User: The target is a restriction endonuclease from the Terrabacteria group.

Target sequence: MSGEEFEEFIAKIFCKMGYIANVTQYSHDFGVDIIAEKDGRKIGIQAKCYANPVSNSAIQEIVAGIKYYDCQKGLVITNNIFTKAAIELAQANSIQLWDRKKLEEKISETFS

Starting nanobody, numbered sequentially: EVQLVESGGGLVQAGGSLRLSCVASGIKFVDKFTAWYRQPPGNERDWVATIYKSFTFYADSVKGRFTVSRDNAKNTLYLQMNSLEPEDTATYYCWDDHKAIWGQGTLVTVSS

Computed backbone of the complex, before any changes:
């Protein structure tokens, strides 16, 4: 399962939620995989499809990336869970997190 | 012409299993959201499961009991239903998000 496939999946989910969502054309070194826009608000999104819990390094990356892309919100999404450190750092930086459970809830809402 | 044709429904005792199929013509399932929904008698249509490439998601009521899968070579979507309960009684529908079309449905009746 490739990270590119997961990014495409997340972008399409956001489109179904009413966003204009596009996978970024630059490398992941800018810290944002998807930009989703609705009602003049931009969300910078990292999509992490890891076998292991997502660490706080992902939060560090998206904090920089949302500044680079001038996003109003940052969101990290995974098909797994986050480490305690990642959760704490996200709270400190107002980064929203969707672990697998939250992702499942959003998909349920989107297809209901 | 685009069509989705569900099959595999029938009468089954509680605790039993069924496998539903949905064969598509005029479209390909690959790289698309495809889903199963169900409509219990006298009730609204409920989301059951969604598949996108290798990603699968389930309604809470069926998680652990139902498995959605796809065979791209046969252009067929499947729903394996195990540990069936009387509340699973419904007409089951295949849904293709890209063309926003439904199949005609296949009736599943679970007797106690």
């Amino acid at each position: 399962m490739s990270g590119e496939e997961f990014e495409e999946f997340i972008a399409k989910i956001f489109c179904k939620m009413g966003y204009i969502a596009n996978v970024t054309q630059y490398s992941h070194d800018f810290g944002v995989d998807i930009i989703a826009e609705k009602d003049g608000r931009k969300i910078g999104i990292q999509a992490k499809c890891y076998a292991n819990p997502v660490s706080n390094s992902a939060i560090q990356e998206i904090v920089a990336g949302i500044k680079y892309y001038d996003c109003q919100k940052g969101l990290v999404i995974t098909n797994n869970i986050f480490t305690k450190a990642a959760i704490e750092l996200a709270q400190a930086n107002s980064i929203q997190l969707w672990d697998r459970k939250k992702l499942e809830e959003k998909i349920s809402e989107t297809f209901s | 012409e685009v069509q989705l044709v569900e099959s595999g429904g029938g009468l089954v005792q509680a605790g039993g299993s069924l496998r539903l199929s949905c064969v598509a013509s005029g479209i390909k399932f690959v790289d698309k959201f495809t889903a199963w929904y169900r409509q219990p008698p006298g009730n609204e249509r409920d989301w059951v499961a969604t598949i996108y490439k290798s990603f699968t998601f389930y309604a809470d009521s069926v998680k652990g009991r139902f498995t959605v899968s796809r065979d791209n070579a046969k252009n067929t979507l499947y729903l394996q239903m195990n540990s069936l309960e009387p509340e699973d009684t419904a007409t089951y529908y295949c849904w293709d998000d890209h063309k926003a079309i439904w199949g005609q449905g296949t009736l599943v009746t679970v007797s106690s």

All structures and binding outcomes here are computed from models of the complex, not measured.

The first trial gives the binder lysine in place of Val30 and tyrosine in place of Phe57. What happens?

Model: The variant underperforms in silico, so the starting design remains the current lead. Position 30, in CDR1, has no lasting target contact with either side chain. In CDR2, Tyr57 keeps the phenylalanine's packing against target Phe9, Leu103 and Ile107 and adds Glu104. These contacts don't explain the decline.

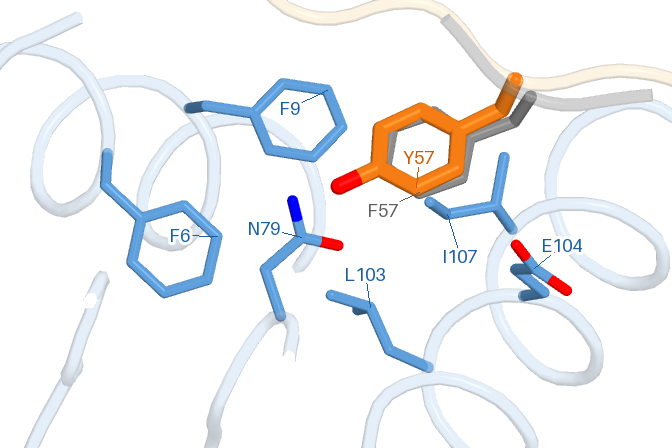
Tyrosine in place of Phe57 near target Phe9, Leu103 and Ile107, with the old side chain gray, the new one orange and target residues blue. Only one of the repeated predictions is pictured each time, with dashes for its possible hydrogen bonds; the description keeps to bonds found in a majority of the models.

User: What about serine in place of Tyr52 and leucine in place of Phe55, both in CDR2?

Model: Predicted affinity is far lower, and no reliable binding pose emerges. In the current lead, Tyr52 rests against target Phe9 and Lys12, while Phe55 touches target Met1, Glu5, Phe6, Phe9 and Cys49. Removing both rings probably leaves too much of this largely nonpolar surface uncovered.

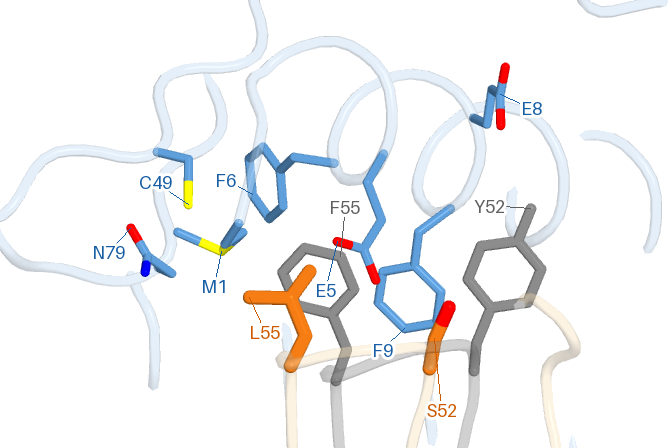
Serine at 52 and leucine at 55, with target Glu5, Phe6 and Phe9.

User: And tyrosine in place of Phe33, with threonine in place of Phe55?

Model: This is a much poorer predicted binder, with no dependable pose. The original Phe33, in CDR1, lies against target Phe9, Lys12, Ile13, Lys16 and Phe111. An added hydroxyl may be hard to bury there, or threonine may be too small and polar to replace the ring at 55.

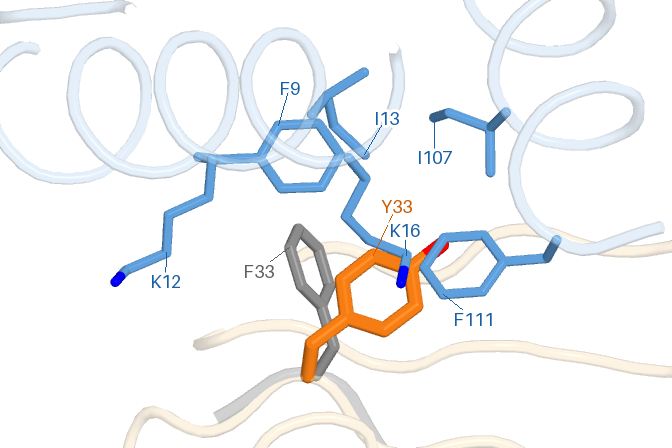
Tyrosine in place of Phe33, overlaid on the earlier pose beside target Phe9, Ile13 and Phe111.

User: Suppose the binder takes tryptophan in place of Ser54 and asparagine in place of Phe55.

Model: The pair is predicted to destabilize the complex severely, leaving its arrangement uncertain. Ser54 only grazes target Met1 and Glu5, so there is little contact to lose there. Asparagine's polar amide seems ill suited to target Phe6 and Phe9, though the bulky tryptophan could also disturb the loop.

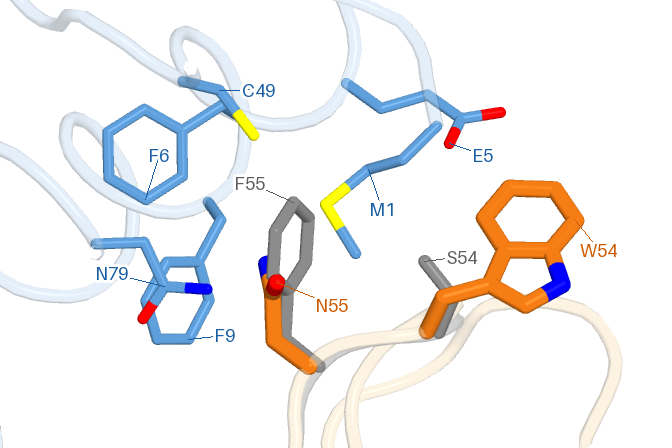
Tryptophan at 54 and asparagine at 55, overlaid on the earlier pose near target Met1, Glu5 and Phe6.

User: How does tryptophan in place of Thr50 fare alongside histidine in place of Lys53?

Model: It underperforms badly in silico, without a trustworthy pose. In the current lead's CDR2, Thr50 sits against target Phe111, and Lys53 touches target Glu5 and forms a salt bridge with Glu8. Tryptophan may crowd Phe111, and the mostly neutral histidine is unlikely to keep that bridge.

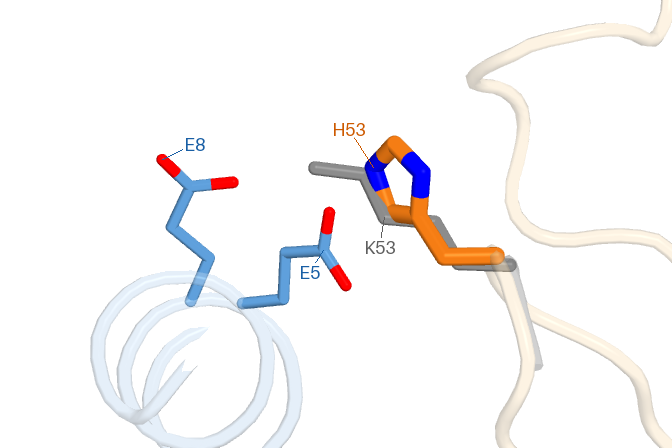
Histidine in place of Lys53, with target Glu5 and Glu8.

User: What if it is tyrosine in place of Thr50, with histidine in place of Phe55?

Model: These substitutions are predicted to diminish binding sharply, and again no pose is convincing. Both large rings tried at 50 accompany steep declines, suggesting limited room beside target Phe111. However, histidine also brings polarity to the greasy patch around target Phe6, so either could be responsible.

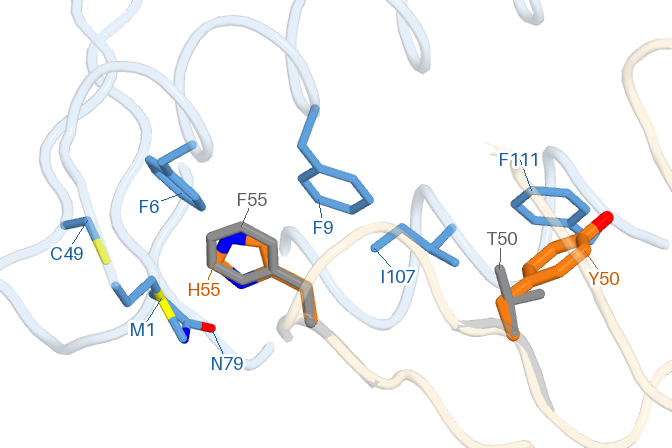
Tyrosine at 50 and histidine at 55, overlaid on the earlier pose with target Phe6, Phe9 and Phe111.

User: Next comes alanine in place of Ser54 and methionine in place of Phe55.

Model: Predicted affinity is essentially unchanged, and the current lead stays. Ala54 gives up serine's faint contacts. Met55 still meets target Met1, Phe6 and Phe9, though no longer Glu5 or Cys49. Its flexible, nonpolar chain may mold to this patch better than the branched or polar replacements do.

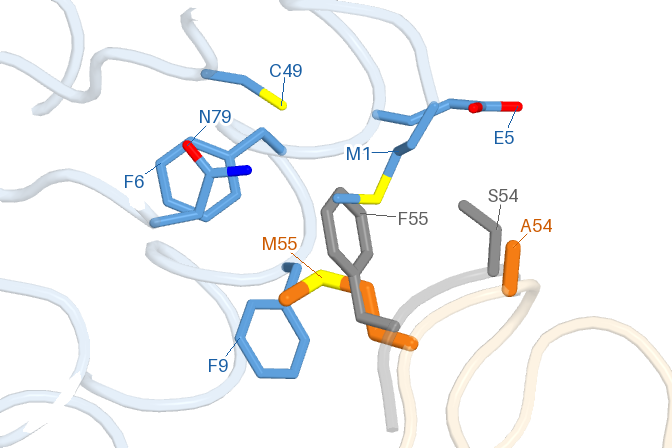
Alanine at 54 and methionine at 55, with target Met1, Phe6 and Phe9.

User: What follows from phenylalanine in place of Tyr52 and serine in place of Lys53?

Model: This variant outperforms the starting design in silico and becomes the current lead, carrying both substitutions forward. Phe52 keeps target Phe9 and Lys12 and adds Glu8. Ser53 gives up the salt bridge with target Glu8 but hydrogen-bonds to Glu5. Nearby, target Arg100 gains a hydrogen bond to the backbone of binder Thr56 and packing from binder Phe57. The loop may sit more snugly, though neither substitution can be credited alone.

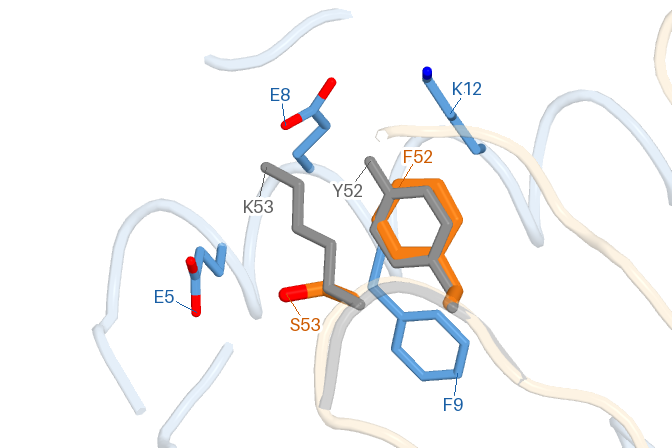
Phenylalanine at 52 and serine at 53, with target Glu5, Glu8, Phe9 and Lys12.

User: On that design, how about arginine in place of Phe55 and tryptophan in place of Phe57?

Model: Predicted affinity falls steeply, and the model finds no credible pose. Arginine would bring a charge against target Phe6 and Phe9. Tryptophan may be too broad for the space Phe57 fills among target Phe9, Arg100, Leu103, Glu104 and Ile107.

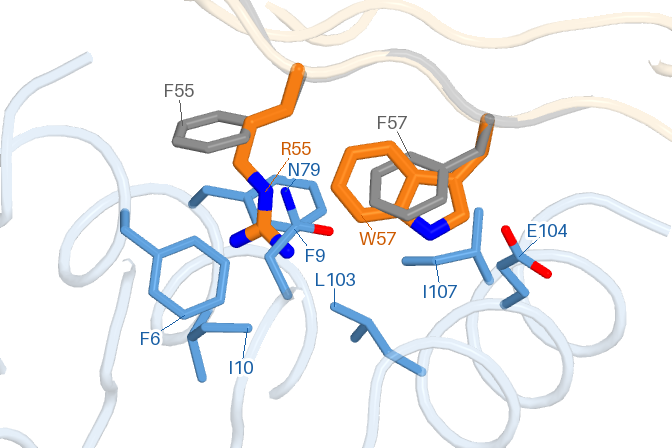
Arginine at 55 and tryptophan at 57, overlaid on the earlier pose with target Phe6, Phe9, Leu103 and Ile107.

User: And isoleucine in place of Phe57, with glutamate in place of Asp97?

Model: The result is a far poorer predicted binder. Ile57 retains only target Glu104 and Ile107, losing Phe9, Arg100 and Leu103. In CDR3, Glu97 merely brushes target Lys16, where aspartate makes a salt bridge, so the same charge is apparently not enough.

Other contacts shift too. Binder Phe55 trades target Glu5 and Cys49 for Ile107, binder Trp47 loses target Ile107, and binder Trp95 reaches target Phe111.

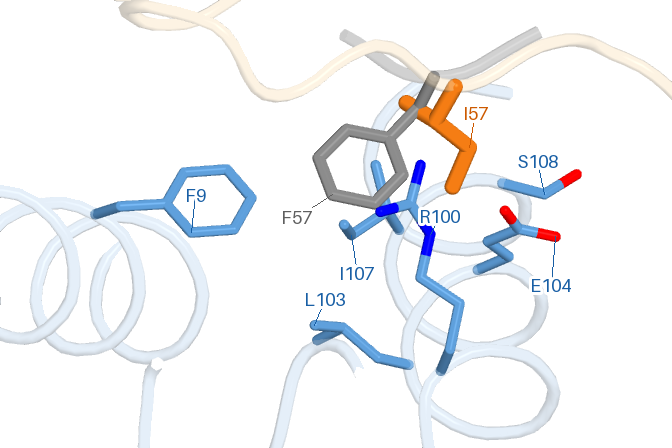
Isoleucine in place of Phe57, with target Phe9, Leu103, Glu104 and Ile107.

User: What does aspartate in place of Phe33 do together with isoleucine in place of Phe55?

Model: The combination is predicted to destabilize the complex greatly, with no well-defined pose. Aspartate would put a charge beside target Phe9, Ile13 and Phe111, a burial cost that target Lys12 and Lys16 may not repay. Isoleucine also removes the ring that lies against target Phe6.

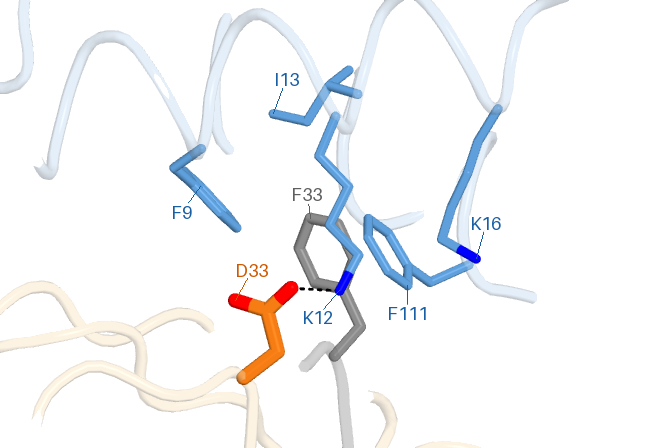
Aspartate in place of Phe33, with target Phe9, Ile13 and Phe111.

User: Suppose aspartate in place of Phe33 comes with tryptophan in place of Asp97.

Model: That underperforms by a wide margin in silico, and its placement is unresolved. Phe55 is intact here, so the loss has another source. Aspartate plausibly spoils the nonpolar packing at 33, while tryptophan cannot form the salt bridge with target Lys16.

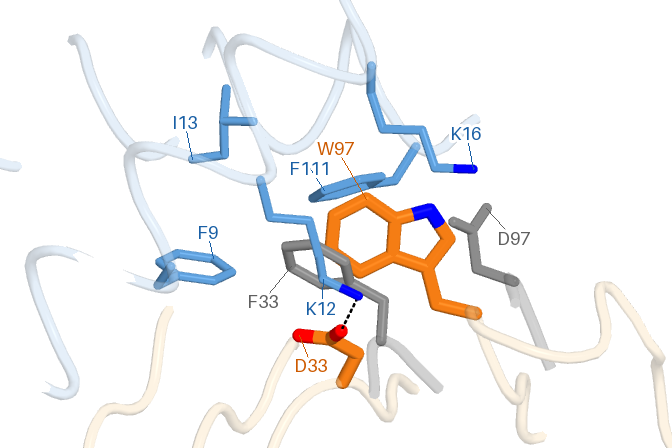
Aspartate at 33 and tryptophan at 97, with target Phe9, Lys16 and Phe111.

User: How about leucine in place of Phe33 and tyrosine in place of Phe57?

Model: Together they are predicted to boost binding, and both join the current lead. Leu33 keeps target Phe9, Lys12 and Phe111 while releasing Ile13 and Lys16. Tyr57 keeps target Phe9, Leu103, Glu104 and Ile107, loses Arg100 and hydrogen-bonds to Asn79. Binder Ala35 now touches target Phe111 and Ser53 packs against target Glu5, while binder Phe55 loses target Phe9 and Thr56 loses its bond to target Arg100.

The same tyrosine lacks the Asn79 bond in the first trial, so its value may depend on its neighbors, or the gain may come from leucine.

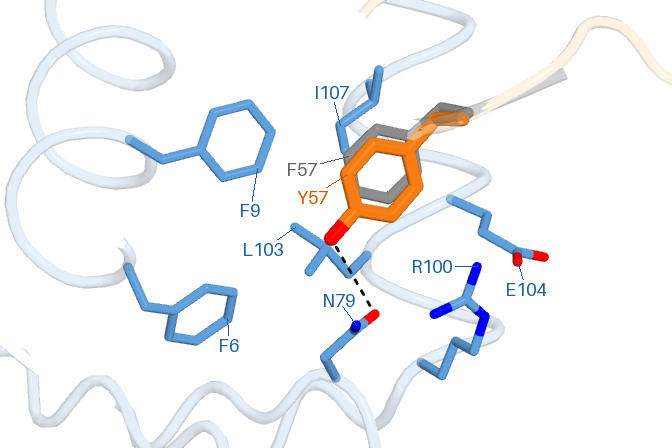
Tyrosine in place of Phe57, with target Phe9, Asn79, Leu103 and Ile107.

User: From there, what about valine in place of Phe52 and aspartate in place of Ser53?

Model: Predicted affinity is much lower, and no pose can be trusted. Valine probably cannot span target Glu8, Phe9 and Lys12 as the ring does. Aspartate replaces a hydrogen-bond partner of target Glu5 with a negative charge that both Glu5 and Glu8 would likely repel.

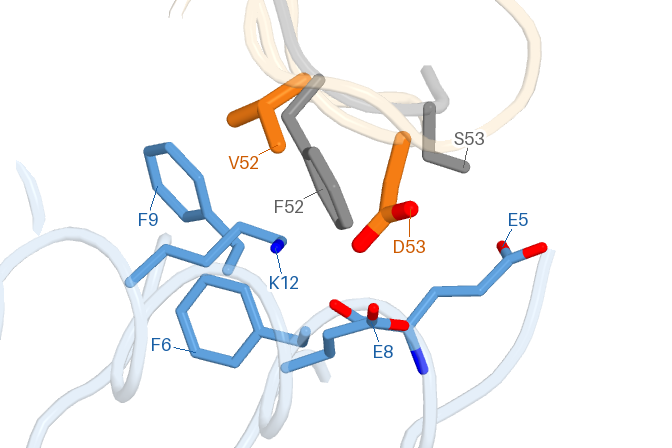
Valine at 52 and aspartate at 53, overlaid on the earlier pose with target Glu5, Glu8 and Phe9.

User: And arginine in place of Lys32, with asparagine in place of Ala100?

Model: The variant performs on a par with the current lead in silico and is not kept. Neither position 32 in CDR1 nor 100 in CDR3 engages the target consistently, before or after. Target Phe111 simply exchanges contact with binder Ala35 for binder Trp95.

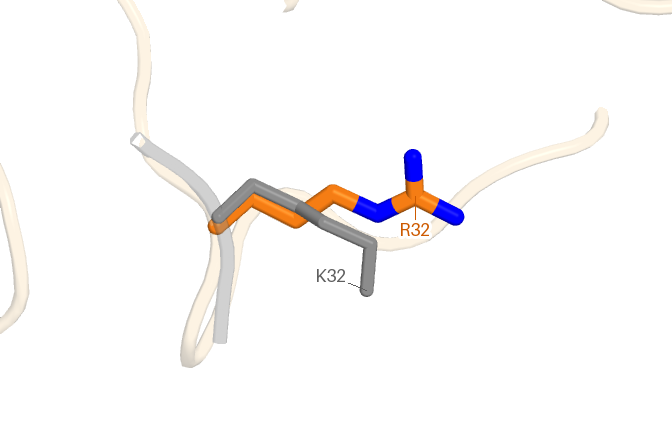
Arginine in place of Lys32, with no target residue near enough to show.

User: What happens with isoleucine in place of Lys28 and leucine in place of Thr34?

Model: Predicted binding is about the same, so the current lead stands. Both CDR1 positions lack persistent target contacts with old or new side chains, which probably leaves the added hydrophobic surface nothing on the target to meet.

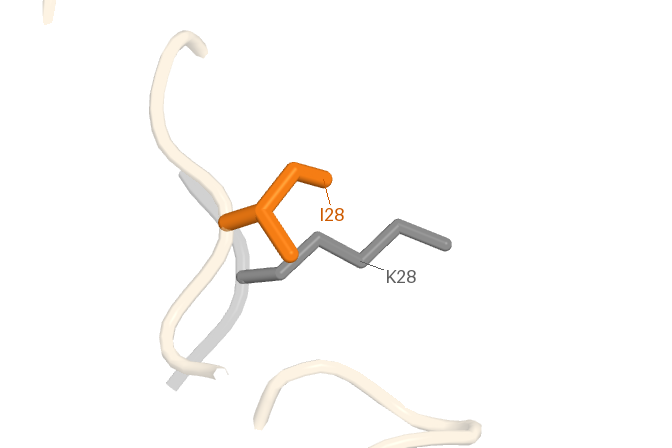
Isoleucine in place of Lys28, with no target residue close enough to draw.

User: And glycine in place of Ser54, with histidine in place of Tyr57?

Model: This is predicted to diminish binding greatly, and neither substitution is kept. Gly54 skims target Met1 just as serine does. His57 holds target Phe9 and Ile107 but loses Leu103, Glu104 and the hydrogen bond to Asn79. The smaller, more polar ring is the likelier cause, although glycine could also loosen the loop.

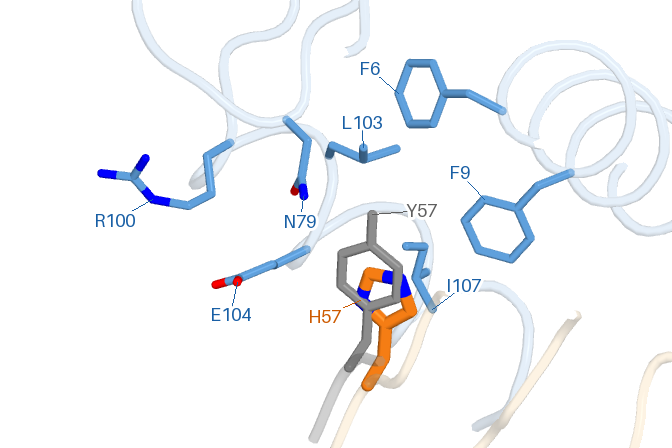
Histidine in place of Tyr57, with target Phe9, Asn79, Leu103 and Ile107.

User: Which design comes out best, and what does this target want from a binder?

Model: The best carries Leu33, Phe52, Ser53 and Tyr57. It far outperforms the starting design in silico, with moderate confidence in its modeled interface.

Final sequence: EVQLVESGGGLVQAGGSLRLSCVASGIKFVDKLTAWYRQPPGNERDWVATIFSSFTYYADSVKGRFTVSRDNAKNTLYLQMNSLEPEDTATYYCWDDHKAIWGQGTLVTVSS

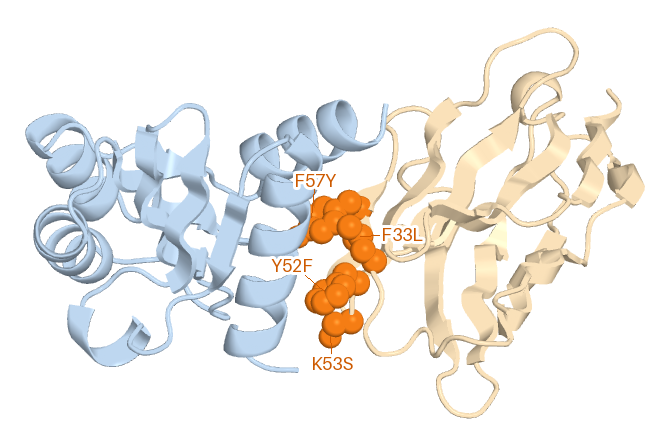
The final complex, target pale blue and binder pale orange, with side chains that differ from the start as orange spheres.

The predictions favor nonpolar coverage of the target's helical face around Phe6, Phe9, Leu103, Ile107 and Phe111. On the binder, that means leucine or phenylalanine at 33, a ring at 52, phenylalanine or perhaps methionine at 55, and tyrosine or phenylalanine at 57. Small Ala35 and Thr50 join framework Trp47 against target Phe111.

Polar contacts complete the modeled interface: binder Ser53 with target Glu5, Tyr57 with target Asn79, Asp97 with target Lys16, and, from the framework, Lys63 with target Glu104 and Tyr37 with the backbone of target Phe111.

Because every trial pairs two substitutions, single-position lessons are inferences. The predictions argue against aspartate at 33 or 53, large rings at 50, small side chains at 52, polar, charged or branched ones at 55, isoleucine, histidine or tryptophan at 57, and replacing Asp97.